Target, a DUF6998 domain-containing protein from Bacillaceae: MYETTNNSFGESDDLRAIRKFSNSIADLKKRSIIKTKNIVGDIGESLAIRHYNKDSQLPNLENMPIGTKYFDAKSEDGNRYTIKTITGKTTGVFNGLNAPNSKIPEEKKFDYVIIVVLDPNDFSPQVIYEISWDNFLVHKRWNRSKNTWSLSLTKRLKEDAEIRYGLSI

Starting binder, a nanobody of 115 residues: QLQLVESGGGLVQAGGSMRLSCAASRNWQTLEVGWHRQAPGKQRELVAKILRERTDYADSVKGRFTISRDNTKNTVYLQMNSLKVEDTAVYYCAAYFPLSDDYYWGQGTQVTVSS

The site centres on the target's C-terminal stretch, where a strand carrying Ile163, Arg164 and Tyr165 runs into a loop of Gly166, Leu167 and Ser168. The binder meets this stretch with its CDR1 and CDR3 loops and framework Leu2. CDR3 also reaches the target's His51 and Pro125, while CDR2 faces a polar target loop containing Asp55 and Gln57.

Residues are numbered sequentially along each chain, without an antibody numbering scheme. All structures and binding changes here are computed, not measured in the lab. Each design makes one substitution in the working design, the best sequence so far, and is compared with it.

## Design 1: Asp102Arg

Asp102, in the binder's CDR3, has no lasting contact with the target. With Asp102Arg, the binder likely ranks above the starting sequence, and it becomes the working design. Arg102 forms a salt bridge with target Asp122. A long, positive side chain probably suits this acidic neighbour better than a short, negative one.

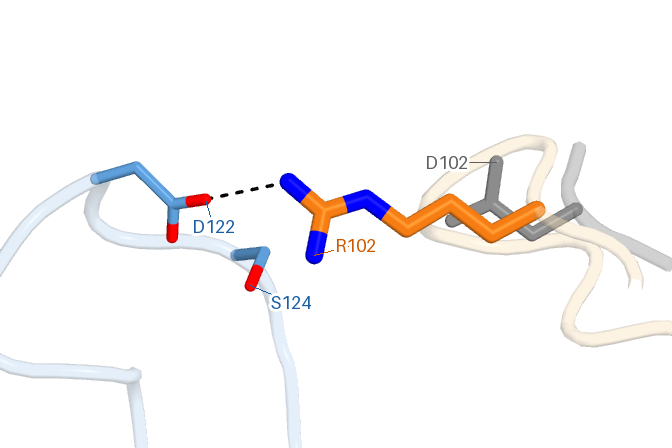
Asp102Arg beside target Asp122 and Ser124, with the old side chain in gray, the new one in orange and target residues in blue. Each close-up shows one of several predicted models, with close polar atoms joined by dashes; the discussion ignores those that don't recur across predictions.

## Design 2: Ser100Trp

Ser100 in CDR3 only grazes target Ser124, Pro125 and Tyr165. My read on Ser100Trp is a probable loss in affinity, so serine stays. The tryptophan rests against Ser124 and Pro125, and binder Glu53 picks up a hydrogen bond to target Gln57. These added contacts do not explain the loss.

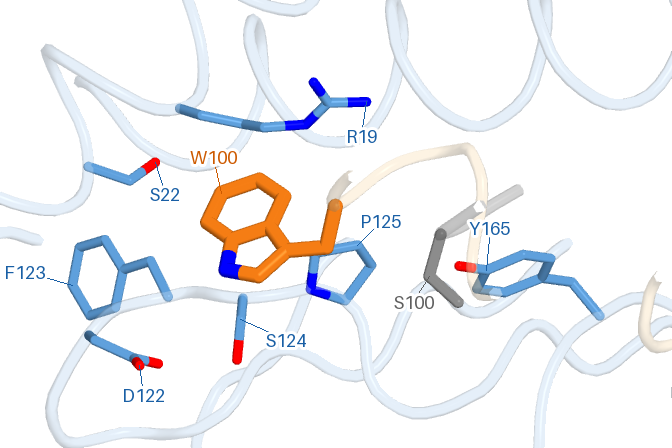
Ser100Trp among target residues including Ser124, Pro125 and Tyr165.

## Design 3: Phe97Pro

Phe97 in CDR3 lies against target Tyr165 and Leu167. Once Phe97Pro is in place, the binder is predicted to bind far more loosely, and phenylalanine is kept. The variant cannot be placed reliably on the target. Losing a large aromatic group from this hydrophobic patch is a plausible cause, and proline may also distort the loop.

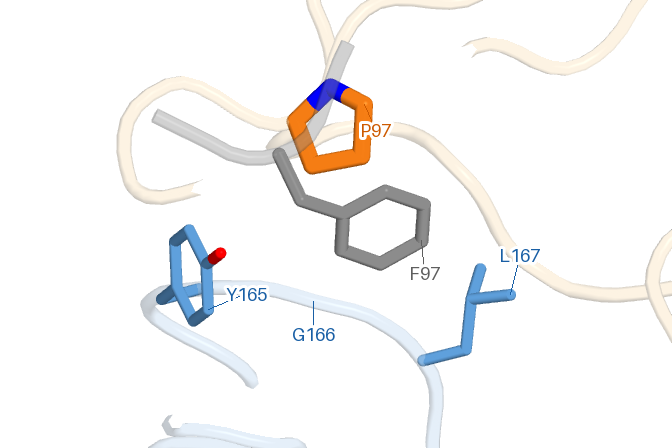
Phe97Pro with target Tyr165, Gly166 and Leu167.

## Design 4: Pro98Ser

The next CDR3 residue, Pro98, sits against target Tyr165. With Pro98Ser, the binder likely outranks the working design, so the substitution is carried forward. Serine only brushes Tyr165, and the binder shifts on the target. Releasing proline's backbone constraint may let the loop settle more favorably, even with less direct packing.

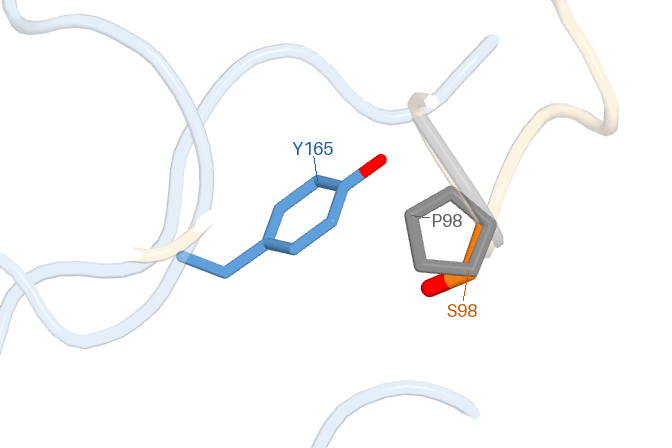
Pro98Ser next to target Tyr165.

## Design 5: Arg52His

Arg52 in CDR2 makes a salt bridge with target Asp55, and both touches and hydrogen-bonds to target Gln57. I read Arg52His as a probable gain in affinity, and it joins the working design. Histidine hydrogen-bonds to Asp55 and lies against both Asp55 and Gln57. Its compact ring may fit this loop more closely while still giving the aspartate a polar partner.

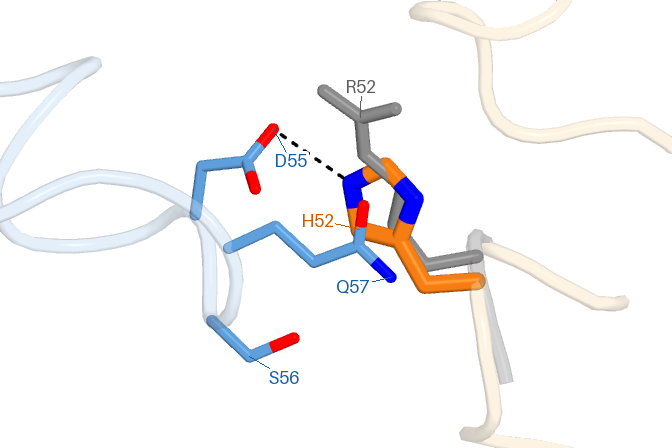
Arg52His facing target Asp55, Ser56 and Gln57.

## Design 6: Thr30Ile

Thr30 in CDR1 nestles against target Ile163, Arg164 and Tyr165 and hydrogen-bonds to the backbone of Gly166. Once Thr30Ile is made, binding is expected to loosen, so threonine remains. Isoleucine preserves the strand packing, but the hydrogen bond disappears and the binder moves. Both side chains branch near the backbone, which suggests that threonine's hydroxyl contributes something that similar shape cannot supply.

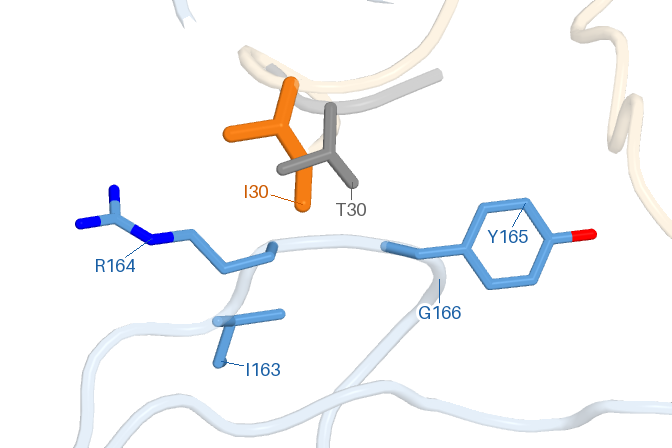
Thr30Ile beside target Ile163, Arg164, Tyr165 and Gly166.

## Design 7: Thr30His

Thr30His puts a polar ring where the binder's threonine meets the target strand and Gly166. With this substitution, the binder likely ranks below the working design, which stands. Histidine contacts only target Arg164. The loss probably reflects both reduced packing and the missing bond to Gly166.

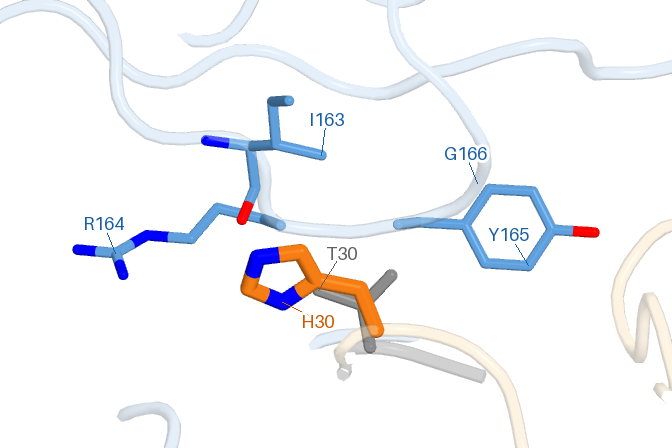
Thr30His with the target stretch from Ile163 to Gly166.

## Design 8: Thr30Gly

Thr30Gly removes the binder side chain that covers target Ile163, Arg164 and Tyr165. My reading is that affinity probably falls, and the substitution is set aside. Glycine makes a backbone-to-backbone hydrogen bond with target Gly166, while the binder repositions and its Leu31 settles against Gly166 and Leu167. These contacts apparently cannot replace the lost strand packing.

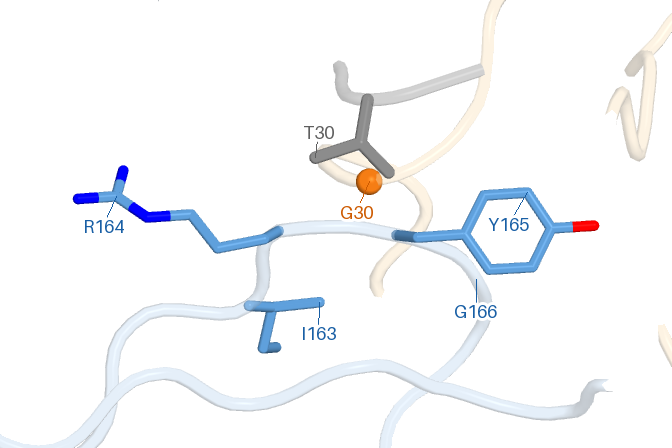
Thr30Gly near target Ile163, Arg164, Tyr165 and Gly166.

## Design 9: His52Leu

Binder His52 touches target Asp55 and Gln57, hydrogen-bonding to the former. Once His52Leu is introduced, predicted binding is far weaker, so histidine stays. Leucine retains only the contact with Gln57. Its hydrocarbon side chain cannot hydrogen-bond to Asp55, which probably accounts for much of the drop.

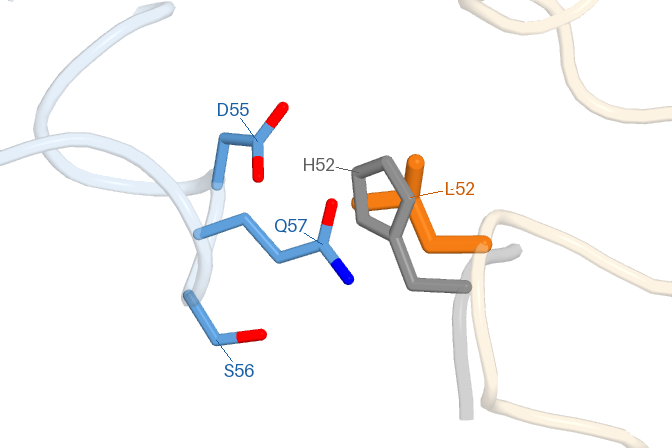
His52Leu beside target Asp55, Ser56 and Gln57.

## Design 10: Thr30Asn

Thr30Asn places an amide where the binder's threonine lies along the target strand and bonds to Gly166. With asparagine, the binder likely falls behind the working design, and threonine is retained. The strand packing survives, but the hydrogen bond goes to the backbone of target Ile163, and binder Leu99 loses contact with target Leu47. Either difference could contribute to the loss.

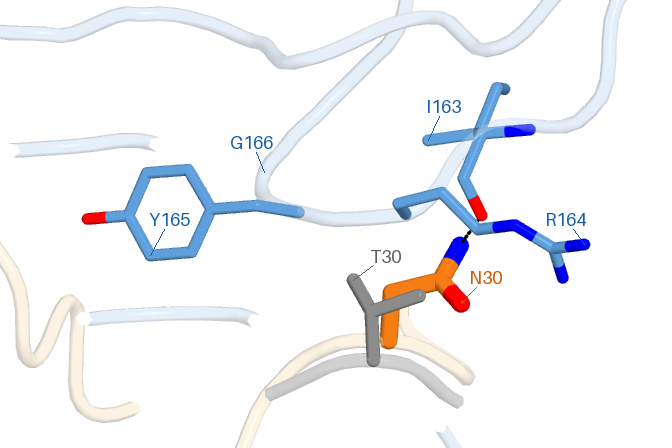
Thr30Asn alongside target residues Ile163 to Gly166.

## Design 11: Thr30Asp

Thr30Asp brings a negative charge to the binder position that touches target Ile163 through Gly166. I read this as a probable large loss in affinity, and it is not kept. No dependable bound arrangement emerges. Aspartate may be costly to bury here, and its charged side chain cannot donate a hydrogen bond to a backbone carbonyl.

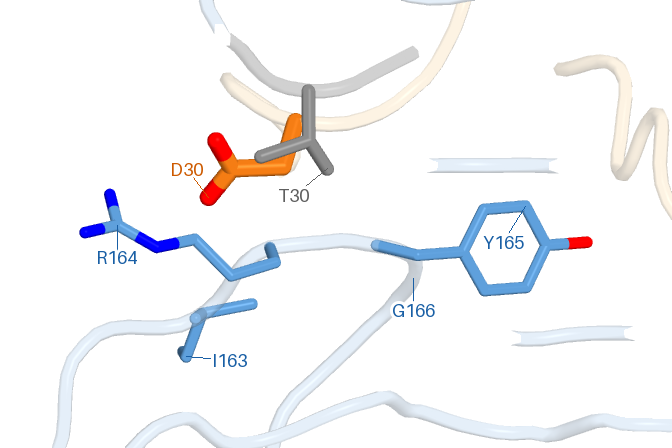
Thr30Asp with target Ile163, Arg164, Tyr165 and Gly166.

## Design 12: Leu99Arg

Leu99 in CDR3 sits among target Leu47, His51, Pro125 and Tyr165, and its backbone hydrogen-bonds to that tyrosine. Once it carries Leu99Arg, the binder is expected to hold the target far more loosely, so leucine remains. The variant's placement is too uncertain to assign contacts. A long, charged side chain is probably a poor match for this largely nonpolar pocket.

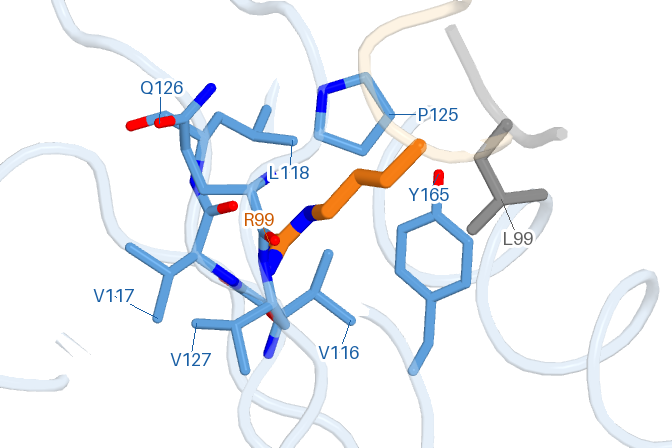
Leu99Arg, overlaid on the working design's pose, with target residues including Pro125, Gln126, Val127 and Tyr165.

## Design 13: His52Ile

His52Ile replaces the CDR2 ring that bonds to target Asp55 and leans on Gln57. With isoleucine, the binder likely ranks far below the working design, which keeps histidine. The binder shifts, and the new residue touches only Gln57. This echoes leucine and strengthens the inference that Asp55 needs a polar partner.

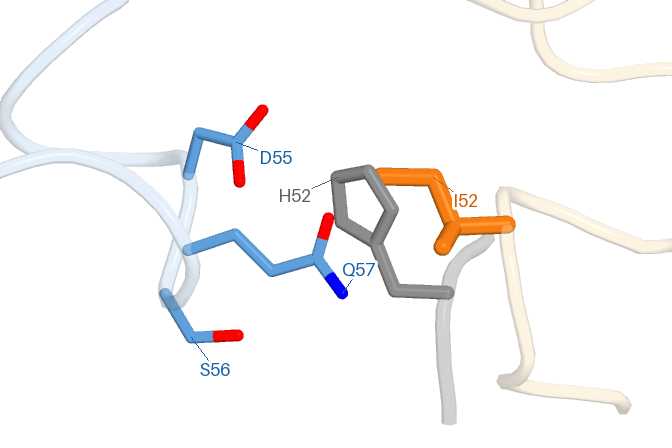
His52Ile facing target Asp55, Ser56 and Gln57.

## Design 14: Thr30Trp

Thr30Trp sets a large aromatic group where the binder's threonine contacts the target strand and Gly166. My read is that affinity probably changes little, and the working design stays as it is. Tryptophan covers the same strand residues, extends to target Asp55 and Leu58, and hydrogen-bonds to the Ile163 backbone. In the shifted complex, binder Leu31 meets target Gly166 and Leu167, while binder Leu99 leaves target Leu47. The broader packing may offset the contacts given up.

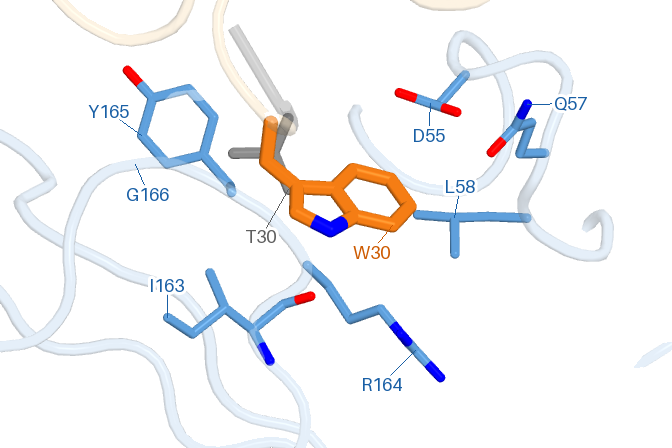
Thr30Trp among target Asp55, Gln57, Leu58 and Ile163 to Gly166.

## Design 15: Asn27Phe

Asn27 in CDR1 makes only glancing contact with target Leu167. Once Asn27Phe is in place, modelled binding is weaker, so asparagine stays. The binder moves, yet phenylalanine still only skims Leu167. The contacts offer no clear reason for the decline.

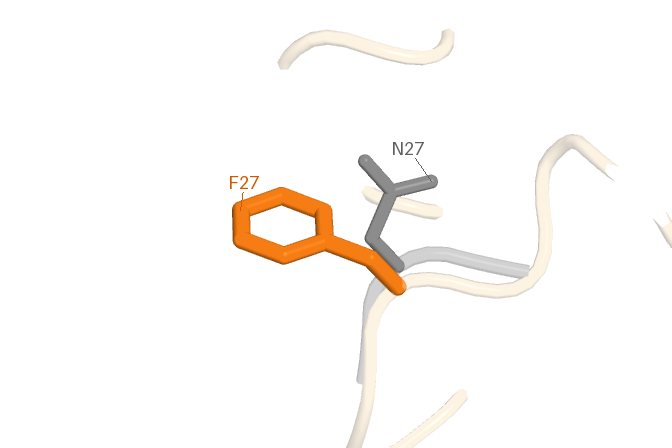
Asn27Phe, with no target residue near enough to be drawn.

## Design 16: Phe97Val

Phe97Val puts a smaller hydrophobic residue in place of the CDR3 ring lying on target Tyr165 and Leu167. With valine, the binder likely ranks far beneath the working design, and phenylalanine is retained. As with proline, no trustworthy placement is found. Together, these variants suggest that the position needs phenylalanine's size or aromatic face as well as its hydrophobicity.

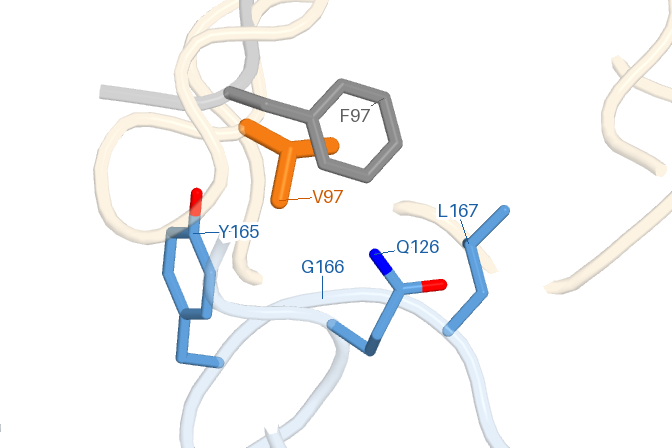
Phe97Val, overlaid on the working design's pose, with target Gln126, Tyr165, Gly166 and Leu167.

## Design 17: Leu31Ser

Leu31 in CDR1 lightly contacts target Tyr165, Gly166 and Leu167. I read Leu31Ser as a probable loss in affinity, so leucine stays. Serine makes no persistent contact, and the binder shifts. Binder Ser100 gains hydrogen bonds to target Tyr165, but binder Arg26 and Leu99 lose their packing against target Leu167 and Leu47, respectively. Leu31 may therefore help to position other interface residues.

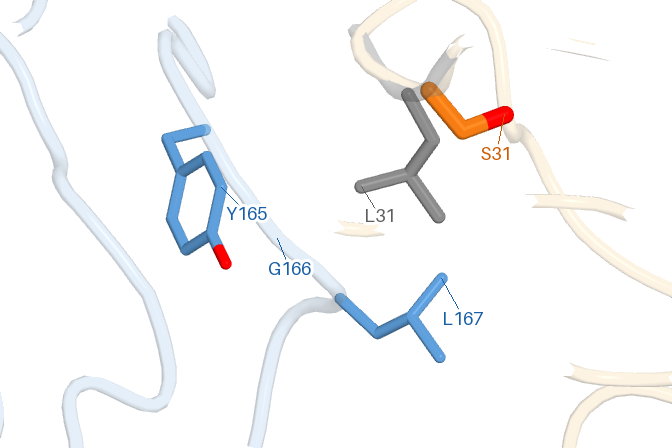
Leu31Ser near target Tyr165, Gly166 and Leu167.

## The resulting binder

The best design overall combines Arg52His, Pro98Ser and Asp102Arg: QLQLVESGGGLVQAGGSMRLSCAASRNWQTLEVGWHRQAPGKQRELVAKILHERTDYADSVKGRFTISRDNTKNTVYLQMNSLKVEDTAVYYCAAYFSLSDRYYWGQGTQVTVSS

It is predicted to be a far better binder than the starting sequence, although confidence in its modelled interface is moderate.

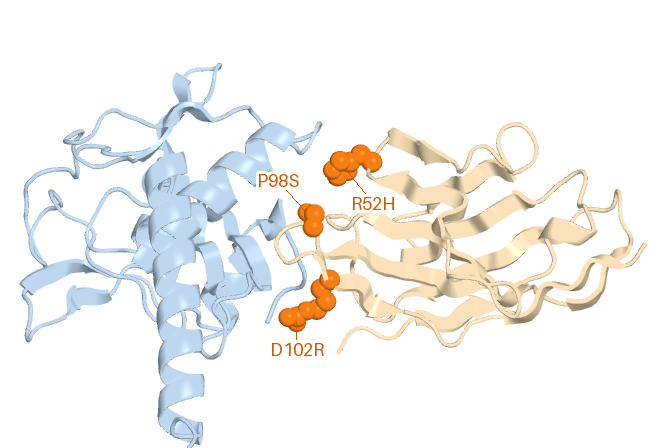
The whole final complex, with the target in pale blue, the binder in pale orange and the side chains from Arg52His, Pro98Ser and Asp102Arg as orange spheres.

The predictions favor a hydrophobic core around target Tyr165, with binder Phe97 also covering Leu167 and binder Leu99 reaching Leu47, His51 and Pro125. Between them, serine is preferred to proline at position 98, and its backbone hydrogen-bonds to Tyr165 in the final model. Binder Leu2 and Arg26 add packing against target Leu167. Arginine is favored over aspartate at binder position 102, though its salt bridge is not among the final model's contacts.

Around this core, the predictions favor side chains that both pack and hydrogen-bond: binder His52 against target Asp55, and binder Thr30 along the target strand and Gly166, where only tryptophan does as well among the alternatives tried. They argue against extra bulk at binder positions 27 and 100 and against serine at 31. Most strongly, they disfavor aliphatic residues at 52, small replacements for Phe97, aspartate at 30 and arginine at 99.